Client: A tryptophan juts from a loop at the binding site of my target, a nuclease A inhibitor family protein from Nostocaceae.

The target sequence: MAHQTNDSLVESLKQATEGIVYTSESDYPFEVIHWQTNGEPITAETIIKKAGTQKDIAVEVIDFSEFFNPEIPDPDWYGTQEKAEAARYKKLMEIFRHNLSNIQVYRLGEIEVDIYILGQSGNGDIIGLSTKSIET

My starting nanobody: QVQLVESGGGLVQPGRSLRLSCAASGYTISNSIMAWYRQAPGKQRELVASITPDGTGNYADSVKGRFTISRDNGKNTVYLQMNSLKPEDTAVYYCNVLFRNYWGQGTQVTVSS

This is the structural model for those sequences.
């Protein structure tokens, strides 16, 4: 598996998410996460500690594929906007799958939900994306 | 919670029309590409139409010219107008936020003599 350096990977994620938002009852941008953890595993405890949120916050863990449509449809009858969005999501998925392991999505909270899409790099750092969702 | 609720399905004769609605709650559709899929028994789910935030619709060849997707962002609702229905259109129809894993429960459309 070909790996980017952590700095190159972070830049790739910034570029792939520039100008897009995660939409719920609200719109929030994606932020790139890079936690230099020296191999610390991705767990609810690690995320709560790094994010500085309350210890007893509700936590839901889902697979990366459950967070986005597991298949990226790209039929030839798409218009320009659909093709661009399909390519953007495909690029994000490629960046994660080719460069990170143990990819998981953590959802913290109930109405104001902090969302962390995280994996581990080759040297054990935790890298990924965060965003927010309003779910009343 | 994100909910997509489809309605408007039913049993109709070939050549007739139906209009499906998809009401979203817990999700603001205004800036999202929305989609309709269908799934006939024993077949894979098939994307049949998409609509951009500004209202541009695109269609699979099997429905082009007969189906029209539309949206009312103020009502947070997506529609599928299905004209000249054929038995081959028989399926459960699902509303979806394209590229996202948000699905409705589906509404049954049955086209039969």
């Amino acid at each position: 598996m070909a790996h980017q350096t952590n700095d190159s990977l972070v830049e790739s994620l910034k570029q792939a998410t520039e100008g897009i938002v995660y939409t719920s009852e609200s719109d929030y941008p994606f932020e790139v996460i890079h936690w230099q953890t020296n191999g610390e595993p991705i767990t609810a405890e690690t995320i709560i500690k790094k994010a500085g949120t309350q210890k007893d916050i509700a936590v839901e863990v889902i697979d990366f594929s459950e967070f986005f449509n597991p298949e990226i449809p790209d039929p030839d009858w798409y218009g320009t906007q659909e093709k661009a969005e399909a390519a953007r999501y495909k690029k994000l998925m490629e960046i994660f799958r080719h460069n990170l392991s143990n990819i998981q999505v953590y959802r913290l909270g109930e109405i104001e939900v902090d969302i962390y899409i995280l994996g581990q790099s080759g040297n054990g750092d935790i890298i990924g994306l965060s965003t927010k969702s309003i779910e009343t | 919670q994100v909910q997509l609720v489809e309605s408007g399905g039913g049993l109709v004769q070939p050549g007739r029309s139906l209009r499906l609605s998809c009401a979203a709650s817990g999700y603001t559709i205004s800036n999202s590409i929305m989609a309709w899929y269908r799934q006939a028994p024993g077949k894979q789910r098939e994307l049949v139409a998409s609509i951009t935030p500004d209202g541009t619709g695109n269609y699979a060849d099997s429905v082009k010219g007969r189906f029209t997707i539309s949206r009312d962002n103020g009502k947070n609702t997506v529609y599928l107008q299905m004209n000249s229905l054929k038995p081959e259109d028989t399926a459960v129809y699902y509303c979806n936020v394209l590229f996202r894993n948000y699905w409705g429960q589906g509404t049954q459309v049955t086209v039969s003599s």

How do they meet?

Consultant: Every structure and outcome here is computed rather than measured. Numbering runs sequentially along each chain, with no antibody scheme. That tryptophan, target Trp77, lies against the binder's Leu47, Asn58 and Ala60. In CDR3, binder Phe99 sits among target Ile72, Pro73, Tyr78, Glu85, Ala86 and Tyr89. CDR2 faces target Gln81 and Glu82, while CDR1 runs beside target Thr23 and Ser24.

Client: What does the first step, S32W+N58F+R100W, do?

Consultant: It brings a large predicted loss. Originally, binder Ser32 grazes target Thr23, Asn58 hydrogen-bonds to target Glu82, and Arg100 bonds to target Tyr22 and the Thr23 backbone. The aromatic variant cannot be placed reliably, so no new contacts explain the result.

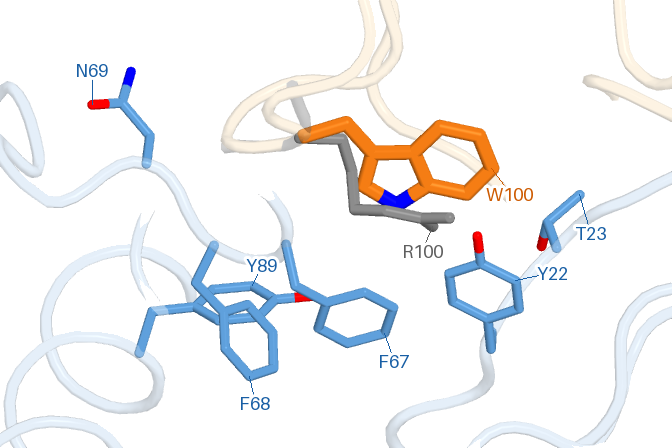
R100W is shown with the old side chain gray, the new one orange and target residues, including Tyr22 and Thr23, blue. Throughout, dashed lines are the polar contacts of just the one model drawn; the text counts only contacts that most of the models share.

Client: And Y27Q+N58V+R100W?

Consultant: Predicted affinity decreases. Binder Gln27 keeps the tyrosine's partners, but Val58 loses the bond to target Glu82. Trp100 exchanges arginine's hydrogen bonds for contact with target Phe30, Phe67 and Phe68. The added packing may not repay the lost polar interactions.

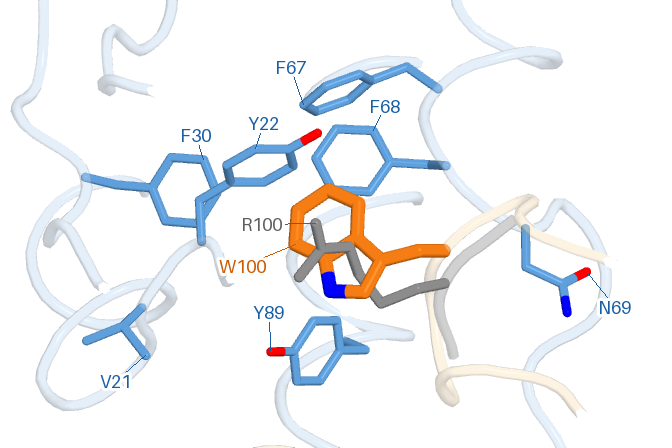
R100W appears beside target Tyr22, Phe30, Phe67 and Phe68.

Client: What about T28S+I33Q, in CDR1?

Consultant: The pair is predicted to be severely damaging. In the reference, the best design so far, binder Thr28 makes a backbone bond with target Ser24, and Ile33 rests against target Gln81, Glu82 and Glu85. The variant has no dependable placement, leaving the cause open.

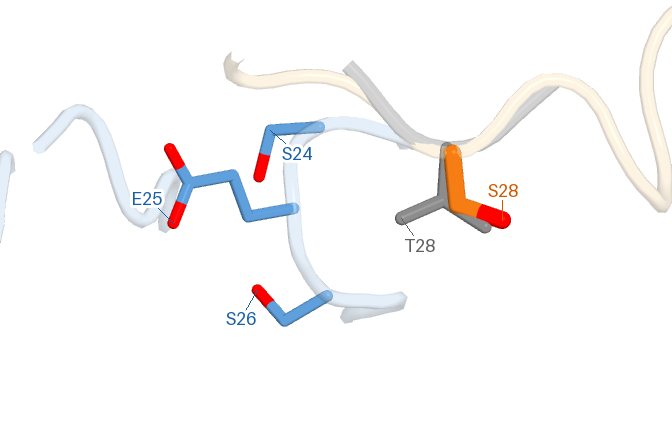
T28S is overlaid on the earlier design's pose, near target Ser24, Glu25 and Ser26.

Client: How does G26S+S32T fare?

Consultant: It is predicted to be roughly neutral, so the starting design remains the reference. Binder position 26 stays at the fringe near target Glu25, and Thr32 meets target Thr23 more fully than serine does, without evident benefit.

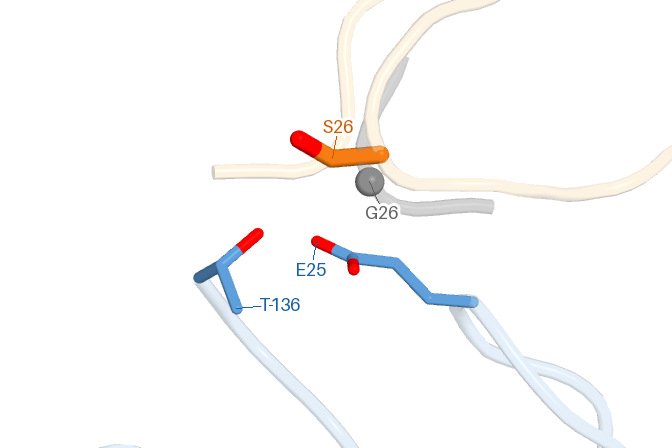
G26S is drawn with target Glu25 and Thr136.

Client: What comes of T52I+R100Q?

Consultant: Predicted affinity increases, and both edits enter the reference. In CDR2, Ile52 extends threonine's contact with target Gln81 to Glu82, plausibly covering the carbon stems of these polar side chains. In CDR3, Gln100 gives up arginine's hydrogen bonds and only brushes target Thr23 and Tyr89. Binder Thr28 also loses its backbone bond. The contacts make Ile52 easier to rationalize, but neither edit is tested alone.

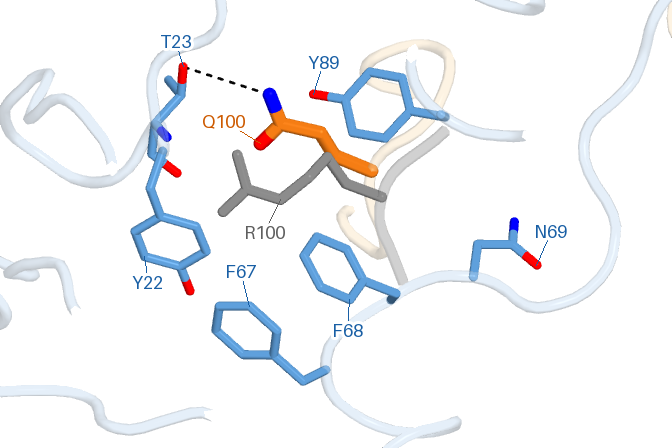
R100Q is shown near target Tyr22, Thr23 and Tyr89.

Client: And I52R+Q100Y at the same positions?

Consultant: The predicted effect is strongly negative. Binder Arg52 gains a salt bridge to target Glu82, and Tyr100 nestles among target aromatics, bonding to Tyr89. However, binder Ile33 loses target Gln81 and Glu82, and binder Gln1 loses its backbone bond to target Thr136. Larger side chains may win local contacts at the expense of the fit elsewhere.

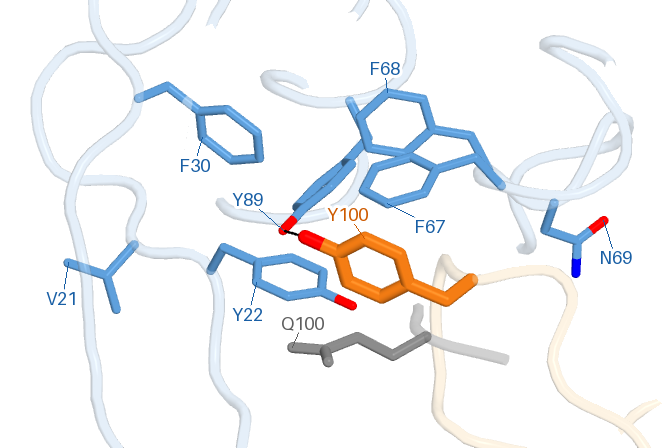
Q100Y appears with target Tyr22, Phe67, Phe68 and Tyr89.

Client: What does Y27H+Y102L do?

Consultant: This step is predicted to be beneficial and becomes the reference. Where tyrosine offers only packing, binder His27 hydrogen-bonds to the backbone of target Ser24 and Glu25. Leu102 replaces a bond to the target Thr23 backbone with packing, while binder Gln100 now bonds to that backbone and to target Val21's. This target loop seems to suit well-placed polar partners, though the edits share the credit.

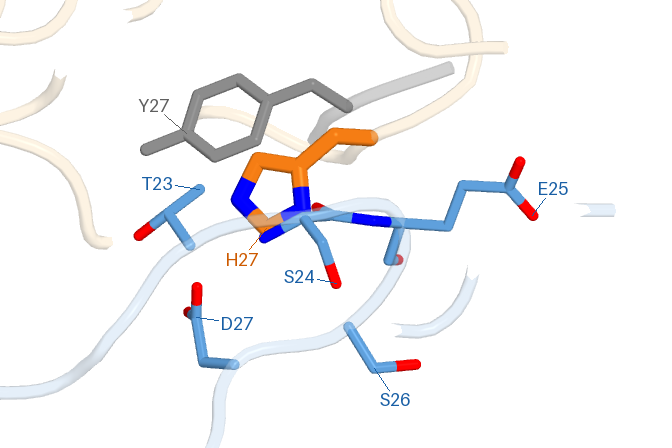
Y27H is drawn beside target Thr23, Ser24 and Glu25.

Client: How about S50H+I52N, in CDR2?

Consultant: Predicted affinity decreases sharply. Binder His50 leans against target Trp77 and Tyr78, dropping serine's bond to target Glu82, and Asn52 holds none of isoleucine's contacts. Binder Asn58 also loses its bond to that glutamate. Crowding at 50, lost nonpolar surface at 52, or both could be responsible.

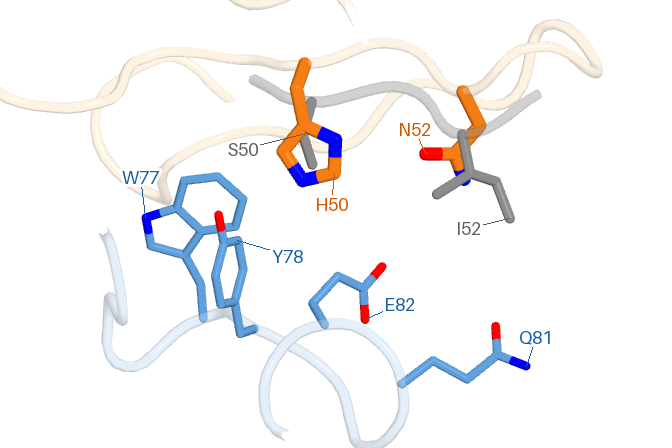
S50H+I52N is shown with target Trp77, Tyr78, Gln81 and Glu82.

Client: And G26L+F99M?

Consultant: That is predicted to be deleterious. The pose shifts, with binder Leu26 reaching target Thr23 and Ser24, where glycine only skims target Glu25. Met99 gains a backbone bond to target Asn69 but loses target Ile72, Pro73, Tyr78 and Glu85. A flexible chain probably fills this pocket less well than a flat ring.

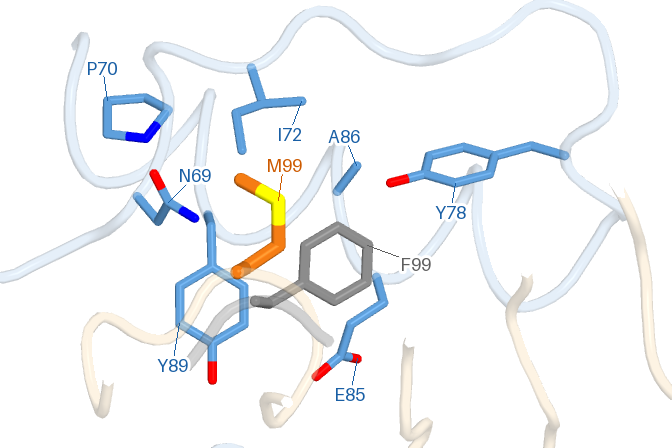
F99M appears among target Asn69, Pro70, Ala86 and Tyr89.

Client: What happens with I33D+S50D+P53E?

Consultant: A large predicted loss follows. Binder Asp33 replaces nonpolar packing with a negative charge near target Glu85. Asp50 bonds to target Tyr78 but sits close to target Glu82, serine's former partner. Glu53 finds no lasting contact, and proline has little to lose. Repulsion from the acidic helix is the likely explanation.

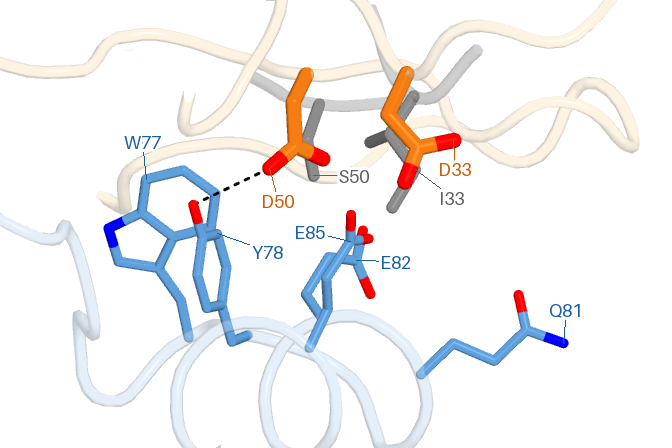
I33D+S50D is drawn with target Tyr78, Glu82 and Glu85.

Client: What of L98N+F99I, in CDR3?

Consultant: The predicted effect is negative. Binder Asn98 swaps leucine's packing against target Tyr78 for hydrogen bonds to that residue and target Glu85. Ile99 adds a backbone bond to target Asn69 but retains only Glu85 and Tyr89 of the target pocket. The new bonds apparently cannot make up for the lost packing.

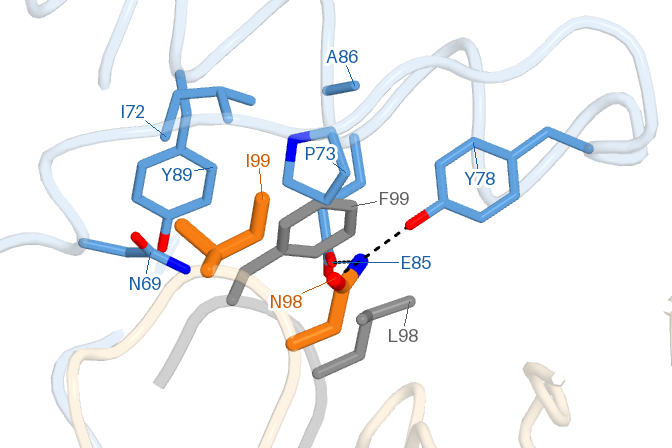
L98N+F99I is shown near target Asn69, Tyr78, Glu85 and Tyr89.

Client: And I52S+F99W?

Consultant: It is predicted to be highly deleterious. Binder Trp99 keeps phenylalanine's partners, but Ser52 scarcely reaches target Gln81 and Glu82, and binder Gln100 loses bonds to target Val21 and Tyr89. The larger ring may disturb its neighbor, or the missing isoleucine may matter more.

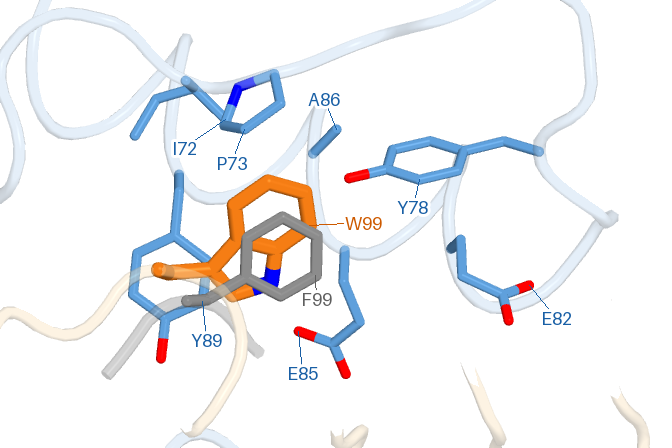
F99W appears among target Ile72, Pro73, Tyr78 and Tyr89.

Client: How does H27N+T28G+S50A compare?

Consultant: It gives a predicted gain, and all three edits join the reference. Binder Asn27 and Gly28 both bond backbone to backbone with target Glu25, whereas previously His27 holds this loop and Thr28 has no stable contact. Binder Asn31 and Ser32 gain bonds to target Asp27 and Thr23, respectively. Glycine's flexibility may let CDR1 settle closer. Binder Ala50 trades serine's bond to target Glu82 for contact with target Trp77, so that bond appears dispensable.

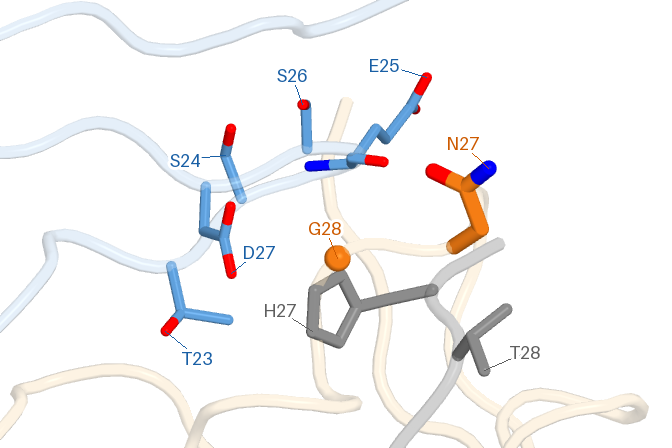
H27N+T28G is drawn beside target Thr23, Glu25 and Asp27.

Client: What about G28L+I33Y+F99Y?

Consultant: Predicted affinity falls steeply. Binder Leu28 touches target Thr23 and Ser24 but lacks glycine's backbone bond, and Tyr33 loses target Gln81. Tyr99 hydrogen-bonds to target Tyr78, while binder Leu98 loses contact with that ring. Added bulk at any of these positions could be at fault.

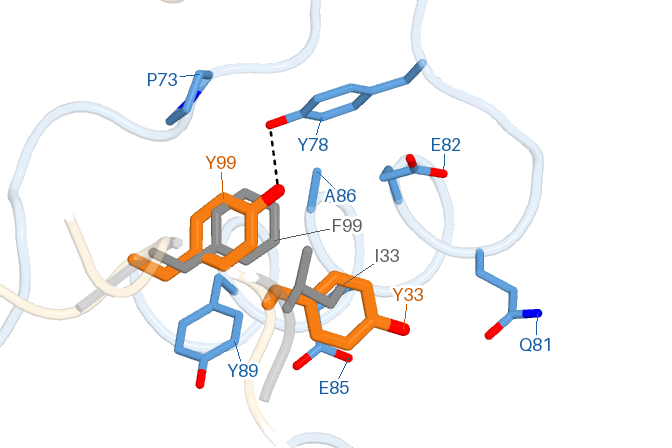
I33Y+F99Y is shown with target Tyr78, Gln81, Glu82 and Glu85.

Client: And I29K+F99L?

Consultant: The pair is predicted to be damaging. Binder Lys29 bonds to the target Ser24 backbone, where isoleucine merely grazes the loop. But Leu99 no longer reaches target Tyr78, and binder Asn31 and Ala50 lose target Asp27 and Trp77. Leucine may underfill the pocket, although lysine could also unsettle CDR1.

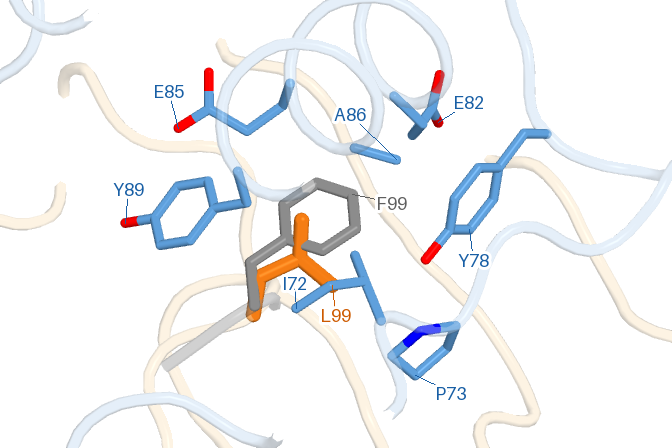
F99L appears among target Ile72, Pro73, Tyr78 and Tyr89.

Client: Which design comes out best?

Consultant: The one carrying Y27N+T28G+S50A+T52I+R100Q+Y102L, with a large predicted gain over the start and a confidently modelled interface.

Its sequence: QVQLVESGGGLVQPGRSLRLSCAASGNGISNSIMAWYRQAPGKQRELVAAIIPDGTGNYADSVKGRFTISRDNGKNTVYLQMNSLKPEDTAVYYCNVLFQNLWGQGTQVTVSS

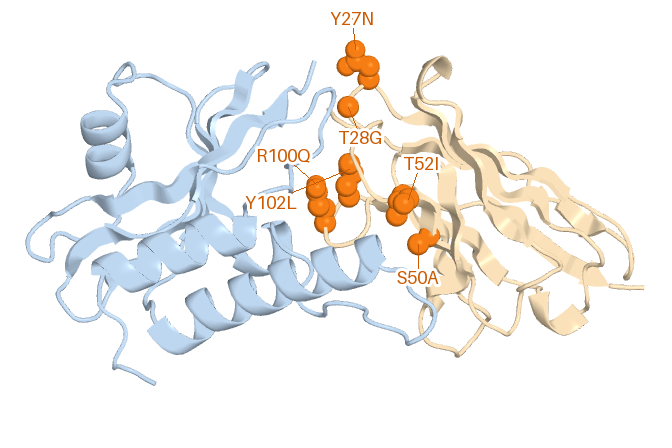
The final complex shows the target in pale blue, the binder in pale orange and the changed side chains as orange spheres.

Client: So what does this target want from a binder?

Consultant: The predictions favor phenylalanine at binder position 99, in the pocket lined by target Pro73, Tyr78 and Tyr89. Every replacement accompanies a predicted loss, although edits always come in groups, so each positional preference is an inference.

They also favor isoleucine at binder 33 and 52 against the target's acidic helix. Binder Leu47, Ala50, Ala60 and Leu98 supply nonpolar cover around target Trp77 and Tyr78, with binder Asn58 bonding to target Glu82. Along the target loop from Val21 to Asp27, the preference is for hydrogen bonds, many to the backbone, from binder Asn27, Gly28, Asn31, Ser32 and Gln100.

The predictions argue against acids facing target Glu82 and Glu85, large aromatics at binder 100, bulk at binder 28 or 50, and giving up nonpolar packing at binder 33, 52 or 98 for a polar side chain, even one that gains a hydrogen bond or salt bridge.